# A nanobody against an archaeal TFIIB cyclin-like domain

A tryptophan at the very end of the target chain lay against the framework of the starting nanobody. The target was an archaeal transcription factor TFIIB cyclin-like domain-containing protein. All structures and effects described here were predicted by a structural model and have not been verified by experiment.

Target sequence: MYRASDRVDNAEWIDHLEEACADLDLDDDACSTATDLFLSEIPDEERSKAATAAASLYAAALIRGQERPQSTVADAMGVSRLSVQQRWKPLLENAGFTPPTW

Starting nanobody: QVQLVETGGGLVQPGGSLRLSCTASGFNIINNFMHWVRQAPGKGLEWLSGILGIKAYPFYADSVKGRFTISRDNAKNTLYLQMNSLQPDDTAVYFCAKQEFGSLYNSRYYWGQGTQVTVSS

Predicted starting complex, target first:
């Protein structure tokens, strides 16, 4: 969960995510999910935001059934594949996907 | 129309093993977050495990890590749960579930009818 001010404070990163979604051919639902994941887990340091955004894109594509290779997602955000690999599972866990709610 | 059918339940002695199957129709399991969930008598739903993505990434509740293994056969559109070292408190109806995302925080779930697992001497 995140605040409305987080969207404003990270508007340039949201724009960057949207450009990456277009490059990755992800639909609006997957892209919205990626944005929500990113805004829910914003790191304190600006230099960590690219890796968090890449992991958010990867995780969102997975849960929306539009999986892309980790290396392709990493390249779209200018980070290493390892940065995506290390971050995507904790992102989903912290967002409350395991366990799911009923 | 989404349909899930669980099989493979039954009576087993403590320490025993069972493999549950869930055959899906109306959708492809490879494209969906799929789950195993159980309900013990008089209890609520307990999430056990999930599987996600083309690479079949597994997720486990702490209570079953090391004893239960989730897997799938995409060609058969079938989800599996291998359960080892079963104990009486594993007695429950076991369900598979398909998660359908609306938003990140709002999902609908489709359930099978469940299969009974009873662990008793």
């Amino acid at each position: 969960m995140y605040r409305a001010s987080d969207r404003v404070d990270n508007a340039e990163w949201i724009d960057h995510l949207e450009e990456a979604c277009a490059d990755l051919d992800l639909d609006d639902d997957a892209c919205s999910t990626a944005t929500d994941l990113f805004l829910s887990e914003i790191p304190d340091e600006e230099r960590s935001k690219a890796a968090t955004a890449a992991a958010s894109l990867y995780a969102a594509a997975l849960i929306r059934g539009q999986e892309r290779p980790q290396s392709t997602v990493a390249d779209a955000m200018g980070v290493s594949r390892l940065s995506v690999q290390q971050r995507w599972k904790p992102l989903l866990e912290n967002a409350g996907f395991t366990p799911p709610t009923w | 129309q989404v349909q899930l059918v669980e099989t493979g339940g039954g009576l087993v002695q403590p320490g025993g093993s069972l493999r549950l199957s869930c055959t899906a129709s109306g959708f492809n399991i490879i494209n969906n977050f799929m789950h195993w969930v159980r309900q013990a008598p008089g209890k609520g739903l307990e999430w056990l495990s999930g599987i996600l993505g083309i690479k079949a990434y597994p997720f486990y509740a702490d209570s079953v890590k090391g004893r239960f293994t989730i897997s799938r056969d995409n060609a058969k559109n079938t989800l599996y749960l291998q359960m080892n070292s079963l104990q009486p408190d594993d007695t429950a109806v076991y369900f598979c579930a398909k998660q359908e995302f609306g938003s990140l925080y709002n999902s609908r779930y489709y359930w099978g009818q469940g299969t009974q697992v009873t662990v008793s001497s």

Numbering runs sequentially along each chain, not by an antibody scheme. Each step was compared with the parent, the best design up to that point, and substitutions were carried forward only where stated.

## The CDR2 and CDR3 contacts

Following substitution of lysine in place of Ile54 in CDR2, predicted binding was essentially unaltered. Both residues lay against the target's Glu67 and made a backbone hydrogen bond with it, so the opposite charge apparently added little.

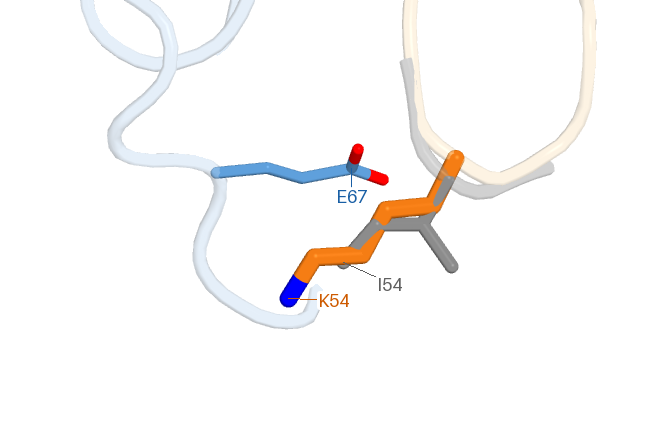
Lysine in place of Ile54 near target Glu67, with the old side chain gray, the new one orange and the target blue. Throughout, dashed lines are the polar contacts of just the one model drawn; the text counts only contacts that most of the models share.

With valine in place of Asn31 in CDR1, and valine in place of Gln99 and tryptophan in place of Leu104 in CDR3, binding was expected to be far poorer. Leu104 had rested on the target's Asp36, Leu37 and Phe97, while the other two only grazed the target. The variant could not be placed reliably, and no one substitution could be blamed.

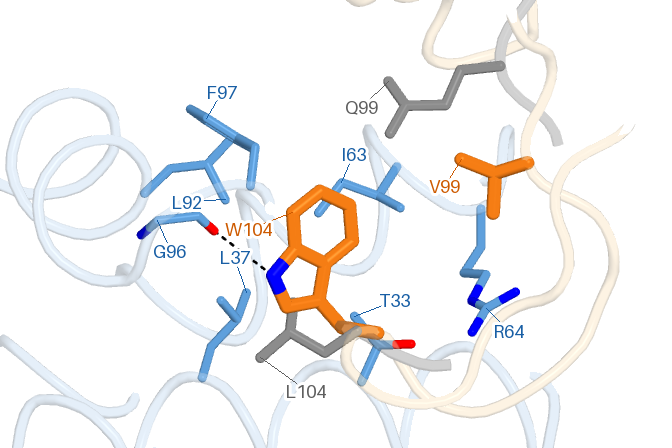
Tryptophan in place of Leu104 and valine in place of Gln99, near target Leu37 and Phe97.

When leucine in place of Tyr57 was modeled in CDR2, the complex was greatly destabilized. The tyrosine had hydrogen-bonded to the target's Tyr58 and Gln70 and lain against its Leu62 and Trp88. Without a dependable structure for the variant, the cause remained unclear.

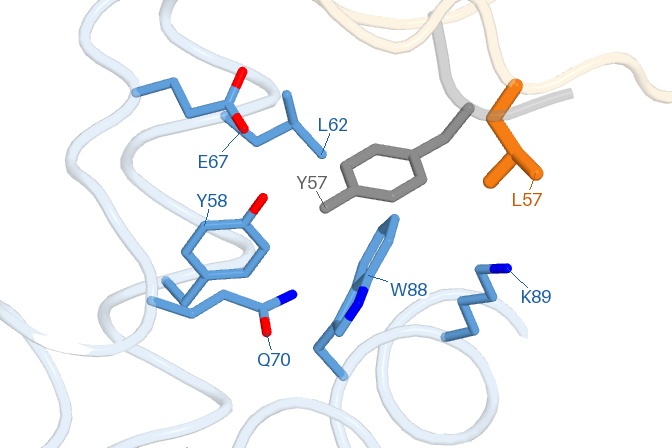
Leucine in place of Tyr57, near target Tyr58, Gln70 and Trp88.

Following substitution of isoleucine in place of Gly102 in CDR3, predicted binding was enhanced, and this variant became the parent. The position lost its backbone hydrogen bond to target Arg64, but binder Phe101 settled against that arginine and binder Leu104 reached target Thr33. Replacing a flexible glycine may have steadied the loop.

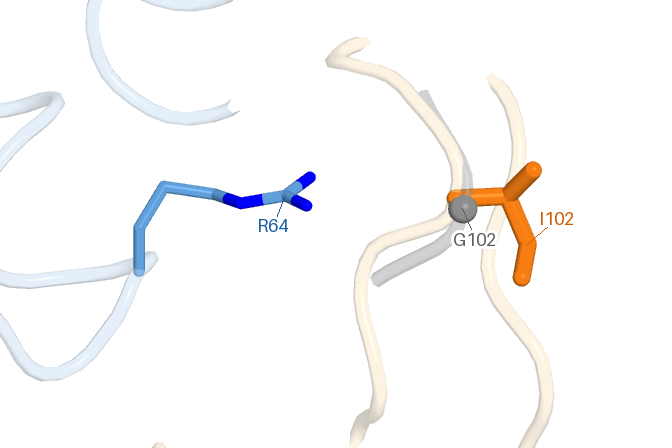
Isoleucine in place of Gly102, beside target Arg64.

## Around the target's Phe97 and Ile63

With asparagine in place of Gln99, binding was expected to be much poorer. The shorter amide lost a light touch on target Phe97, and the binder's Phe59 shifted from that residue to target Thr98. Glutamine's length may have helped organize the surrounding aromatic rings.

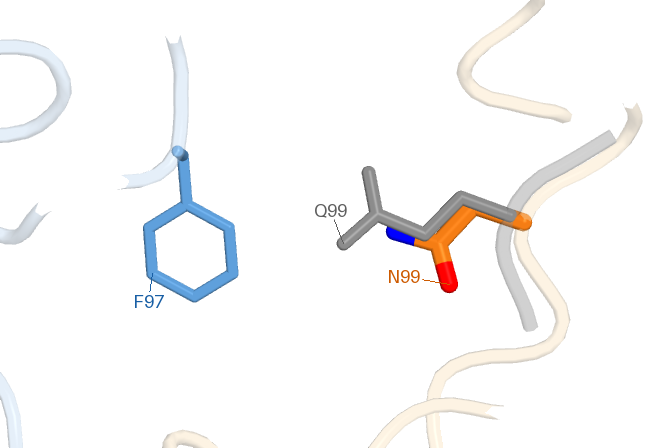
Asparagine in place of Gln99, near target Phe97.

When tyrosine in place of Phe33 was modeled in CDR1, the complex was destabilized. The ring kept the target's Phe97 but exchanged its Ile63 for Thr98, and CDR2 lost hydrogen bonds to target Gln70 and Lys89. The added hydroxyl probably fitted this nonpolar patch badly.

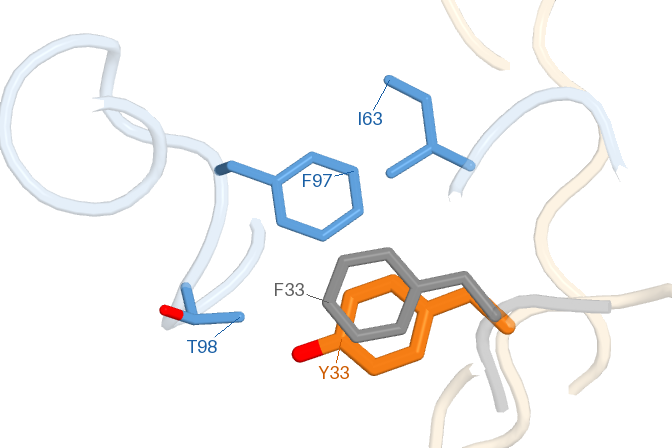
Tyrosine in place of Phe33, near target Ile63, Phe97 and Thr98.

Following substitution of isoleucine in place of Leu52 in CDR2, predicted binding was about the same. Both isomers covered the target's helical Leu62 and Ile63, although binder Tyr57 slipped off that leucine.

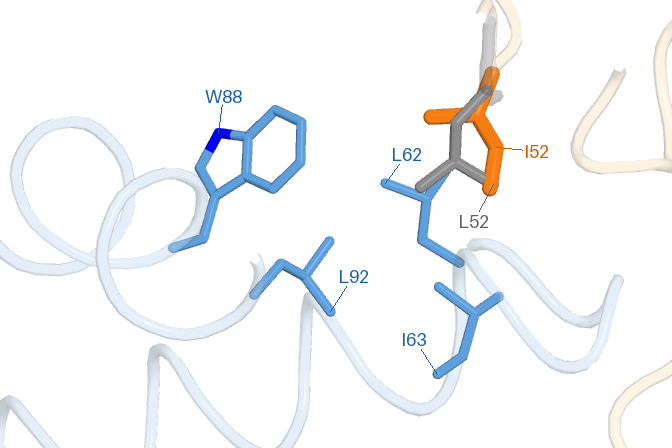
Isoleucine in place of Leu52, near target Leu62 and Ile63.

## The target's chain ends

With isoleucine in place of Tyr105 in CDR3, binding was expected to be poorer. Tyrosine had lain across the target's Met1 and Asp36 and hydrogen-bonded to the Met1 backbone. Isoleucine merely brushed that methionine, suggesting that the position needed more reach or a hydrogen-bond donor.

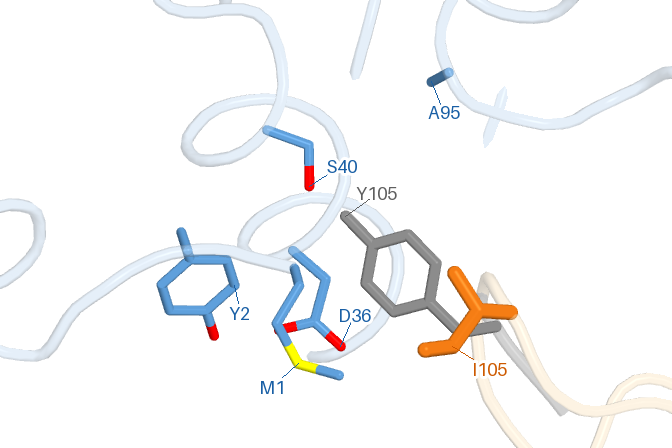
Isoleucine in place of Tyr105, near target Met1 and Asp36.

When aspartate in place of Phe59, methionine in place of Tyr105 and valine in place of Tyr109 were modeled together, the complex was severely destabilized. Phe59 in CDR2 had covered the target's Trp88, Lys89, Glu93 and Phe97, and Tyr109 in CDR3 its Pro100 and Trp102. No trustworthy arrangement emerged, and the costs of removing each ring could not be separated.

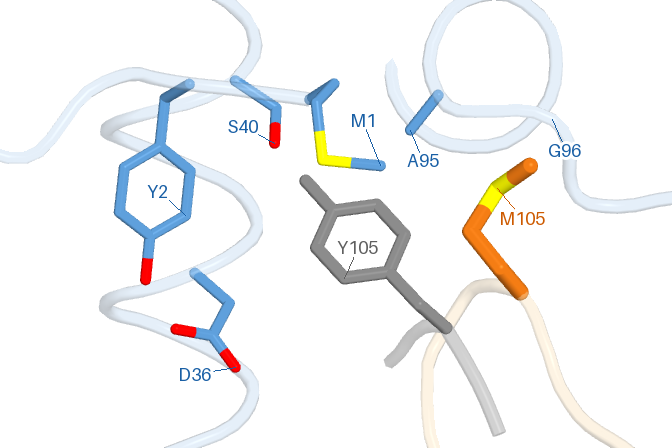
Methionine in place of Tyr105, near target Met1 and Asp36.

## The patch at the target's Leu62

Following substitution of valine in place of Leu52, predicted binding was enhanced, and valine was carried forward. It kept the target's Leu62 and released Ile63, while binder His35 gained contact with target Phe97. The smaller side chain may have let its neighbors seat more closely.

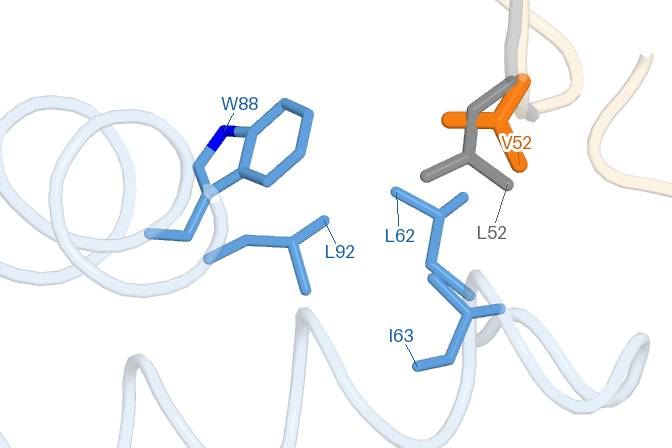
Valine in place of Leu52, near target Leu62 and Ile63.

With methionine in place of Val52, binding was expected to be far poorer. Methionine reached the target's Leu62, Ile63 and Phe97, but binder Phe33 lost that isoleucine, and binder His35 and Trp47 lost that phenylalanine. The longer chain seemed to gain contacts by crowding out its neighbors.

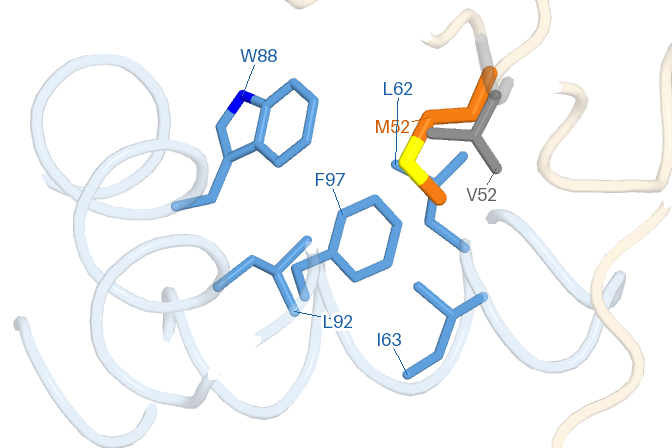
Methionine in place of Val52, near target Leu62, Ile63 and Phe97.

When tyrosine in place of Asn31, leucine in place of Val52 and phenylalanine in place of Tyr57 were modeled, the complex was destabilized. Binder position 31 still only skimmed target Gly65, and position 52 returned to a less favored residue. Lacking a hydroxyl, Phe57 lost the hydrogen bonds to target Tyr58 and Gln70, while binder Gln99 lost its bond to the backbone of target Phe97. The step isolated none of these effects.

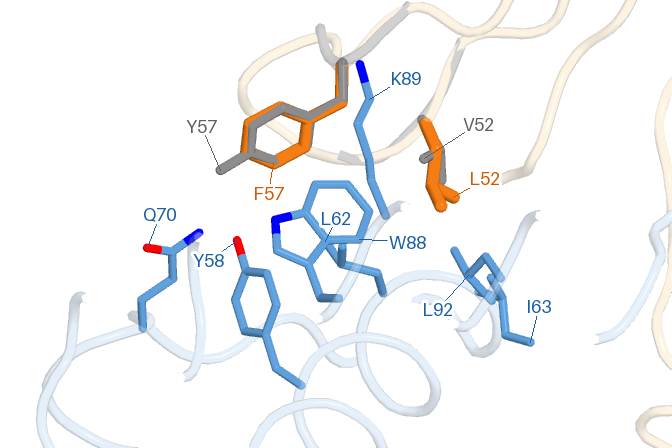
Phenylalanine in place of Tyr57 and leucine in place of Val52, near target Tyr58, Leu62 and Gln70.

## The aromatic contacts and their neighbors

Following substitution of valine in place of Ile30, isoleucine in place of Asn31 and tryptophan in place of Tyr105, predicted binding was enhanced, and all three entered the parent. Tryptophan spread over the target's Met1, Tyr2, Asp36 and Ser40, hydrogen-bonding to the backbone of its Ala95 instead of Met1. Binder Tyr109 moved from target Trp102 to Pro99. The two CDR1 residues made little or no contact, so the broader ring was a plausible but unproven cause.

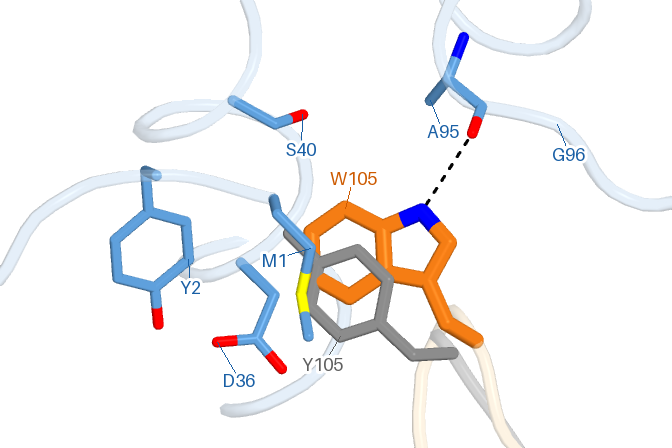
Tryptophan in place of Tyr105, near target Met1, Tyr2 and Ala95.

With isoleucine in place of Tyr57, binding was expected to be comparable. Isoleucine kept the target's Trp88 but lost its Leu62 and the hydrogen bond to its Tyr58. Binder Trp47 and Tyr109 gained target Trp102, perhaps compensating. The contacts did not explain why leucine had fared so much worse in an earlier parent.

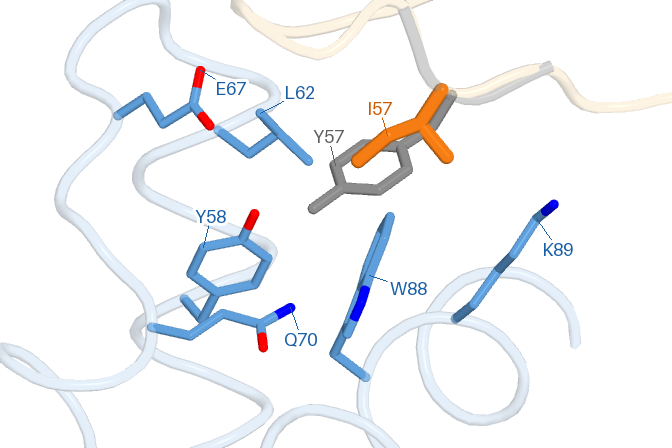
Isoleucine in place of Tyr57, near target Tyr58, Leu62 and Trp88.

When lysine in place of Ile54, threonine in place of Ser103 and phenylalanine in place of Tyr109 were modeled, the complex was largely unaffected. Lysine preserved the contacts with target Glu67, and threonine, like serine, hardly met target Arg64. Binder Phe109 and Trp47 reached target Trp102 without evident net benefit.

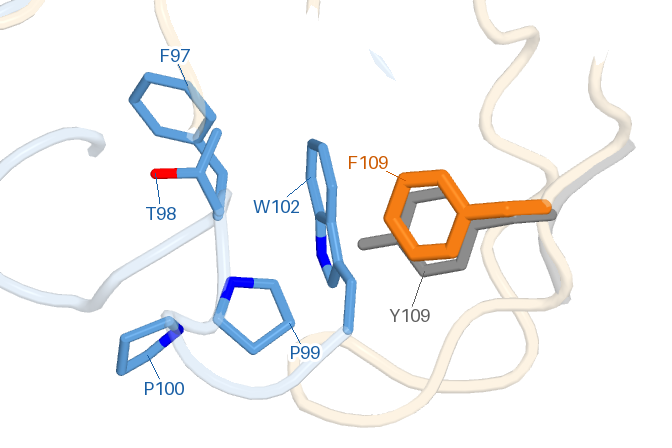
Phenylalanine in place of Tyr109, near target Pro99 and Trp102.

Following substitution of lysine in place of Ile54, glutamate in place of Ser103 and lysine in place of Leu104, predicted binding was sharply reduced. Leucine had sat on the target's helical Thr33, Asp36 and Leu37, whereas lysine only grazed the aspartate, and binder Glu103 found no lasting partner. Since Lys54 alone had been neutral earlier, the new CDR3 charges were the likelier cause.

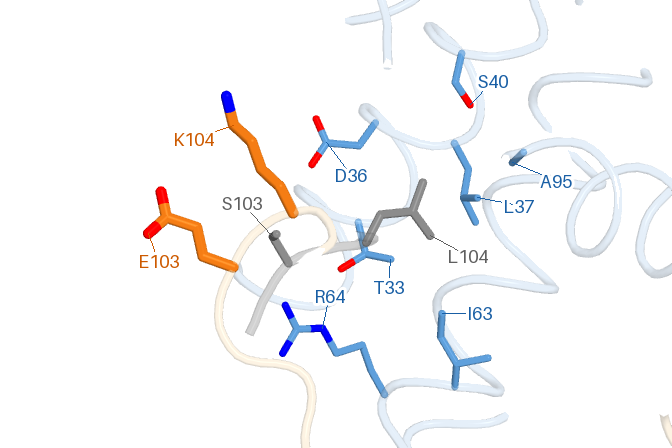
Lysine in place of Leu104 and glutamate in place of Ser103, near target Asp36, Leu37 and Arg64.

## CDR2 against the target's helices

With arginine in place of Gly53, binding was expected to be far poorer. Glycine had sat at the edge of the target's Leu62 and Glu67. The variant had no reliable placement, possibly because the loop could not accommodate a large side chain.

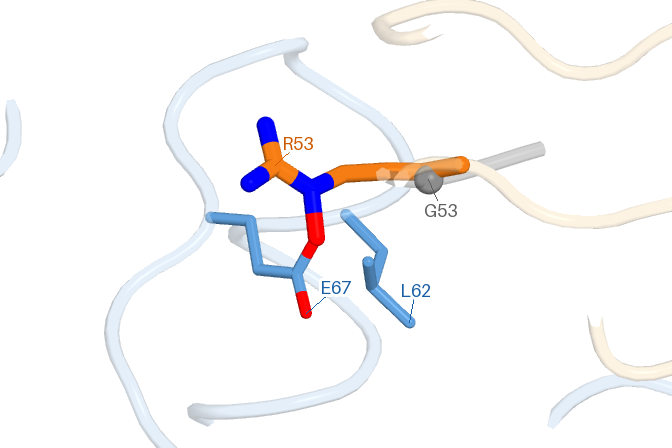
Arginine in place of Gly53, near target Leu62 and Glu67.

When glutamine in place of Phe59 was modeled, the complex was strongly destabilized. Glutamine hydrogen-bonded to the target's Glu93 and kept its Phe97 but left its Trp88 and Lys89. Binder Pro58 also lost its backbone hydrogen bond to that lysine. The polar contact apparently could not replace the ring's broad packing.

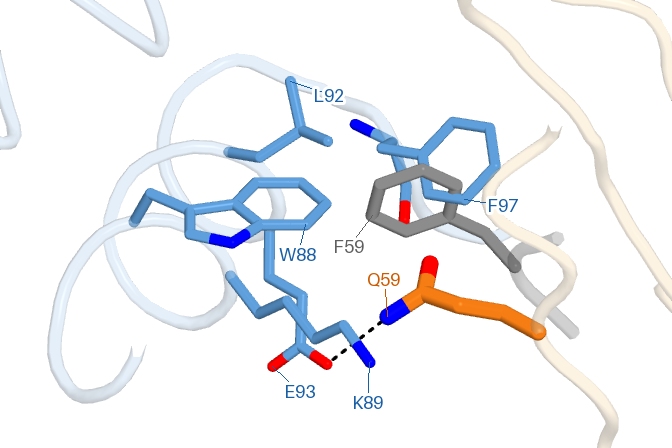
Glutamine in place of Phe59, near target Trp88, Lys89 and Glu93.

Following substitution of glutamine in place of Gly53, predicted binding was greatly reduced. Glutamine made only glancing contacts, while the hydrogen bonds from binder Ile54 to target Glu67 and binder Tyr57 to target Tyr58 disappeared. A side chain here probably displaced the loop, which would also fit the arginine result.

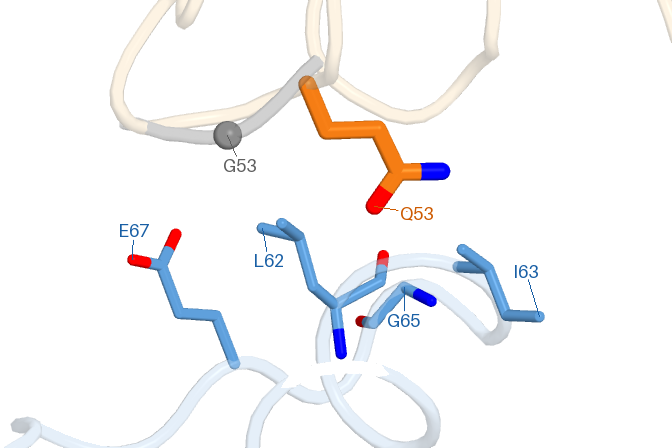
Glutamine in place of Gly53, near target Leu62, Ile63 and Glu67.

## The whole interface

The best design carried Val30, Ile31, Val52, Ile102 and Trp105, and was predicted to bind far better than the start.

Its sequence: QVQLVETGGGLVQPGGSLRLSCTASGFNIVINFMHWVRQAPGKGLEWLSGIVGIKAYPFYADSVKGRFTISRDNAKNTLYLQMNSLQPDDTAVYFCAKQEFISLWNSRYYWGQGTQVTVSS

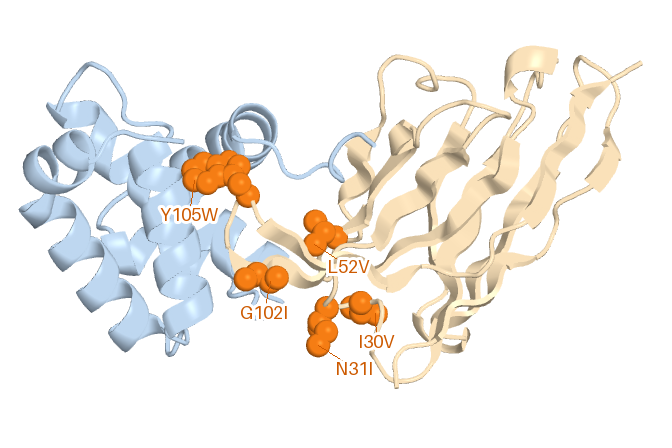
The final complex, with the target pale blue, the binder pale orange and side chains that differ from the start as orange spheres.

The predictions favored a broad, mostly nonpolar binder surface. Binder Phe33 and Phe59 suited the area around target Phe97, with full-length Gln99 reaching its backbone. In CDR3, Phe101 held target Ile63 and Arg64, isoleucine beat glycine at 102, and Leu104 lay on the helix bearing target Leu37. Binder position 105 did best with a large aromatic hydrogen-bond donor. Framework Val37, Leu45 and Trp111, never varied, cradled target Trp102.

In CDR2, the predictions favored compact valine at 52 and glycine at 53. Position 54 accepted isoleucine or lysine, and 57 accepted tyrosine or isoleucine, though leucine fared badly. They disfavored long side chains at binder positions 52 and 53, added polarity at 33 and 59, shortening at 99 and 105, and, less certainly, charges at 103 and 104.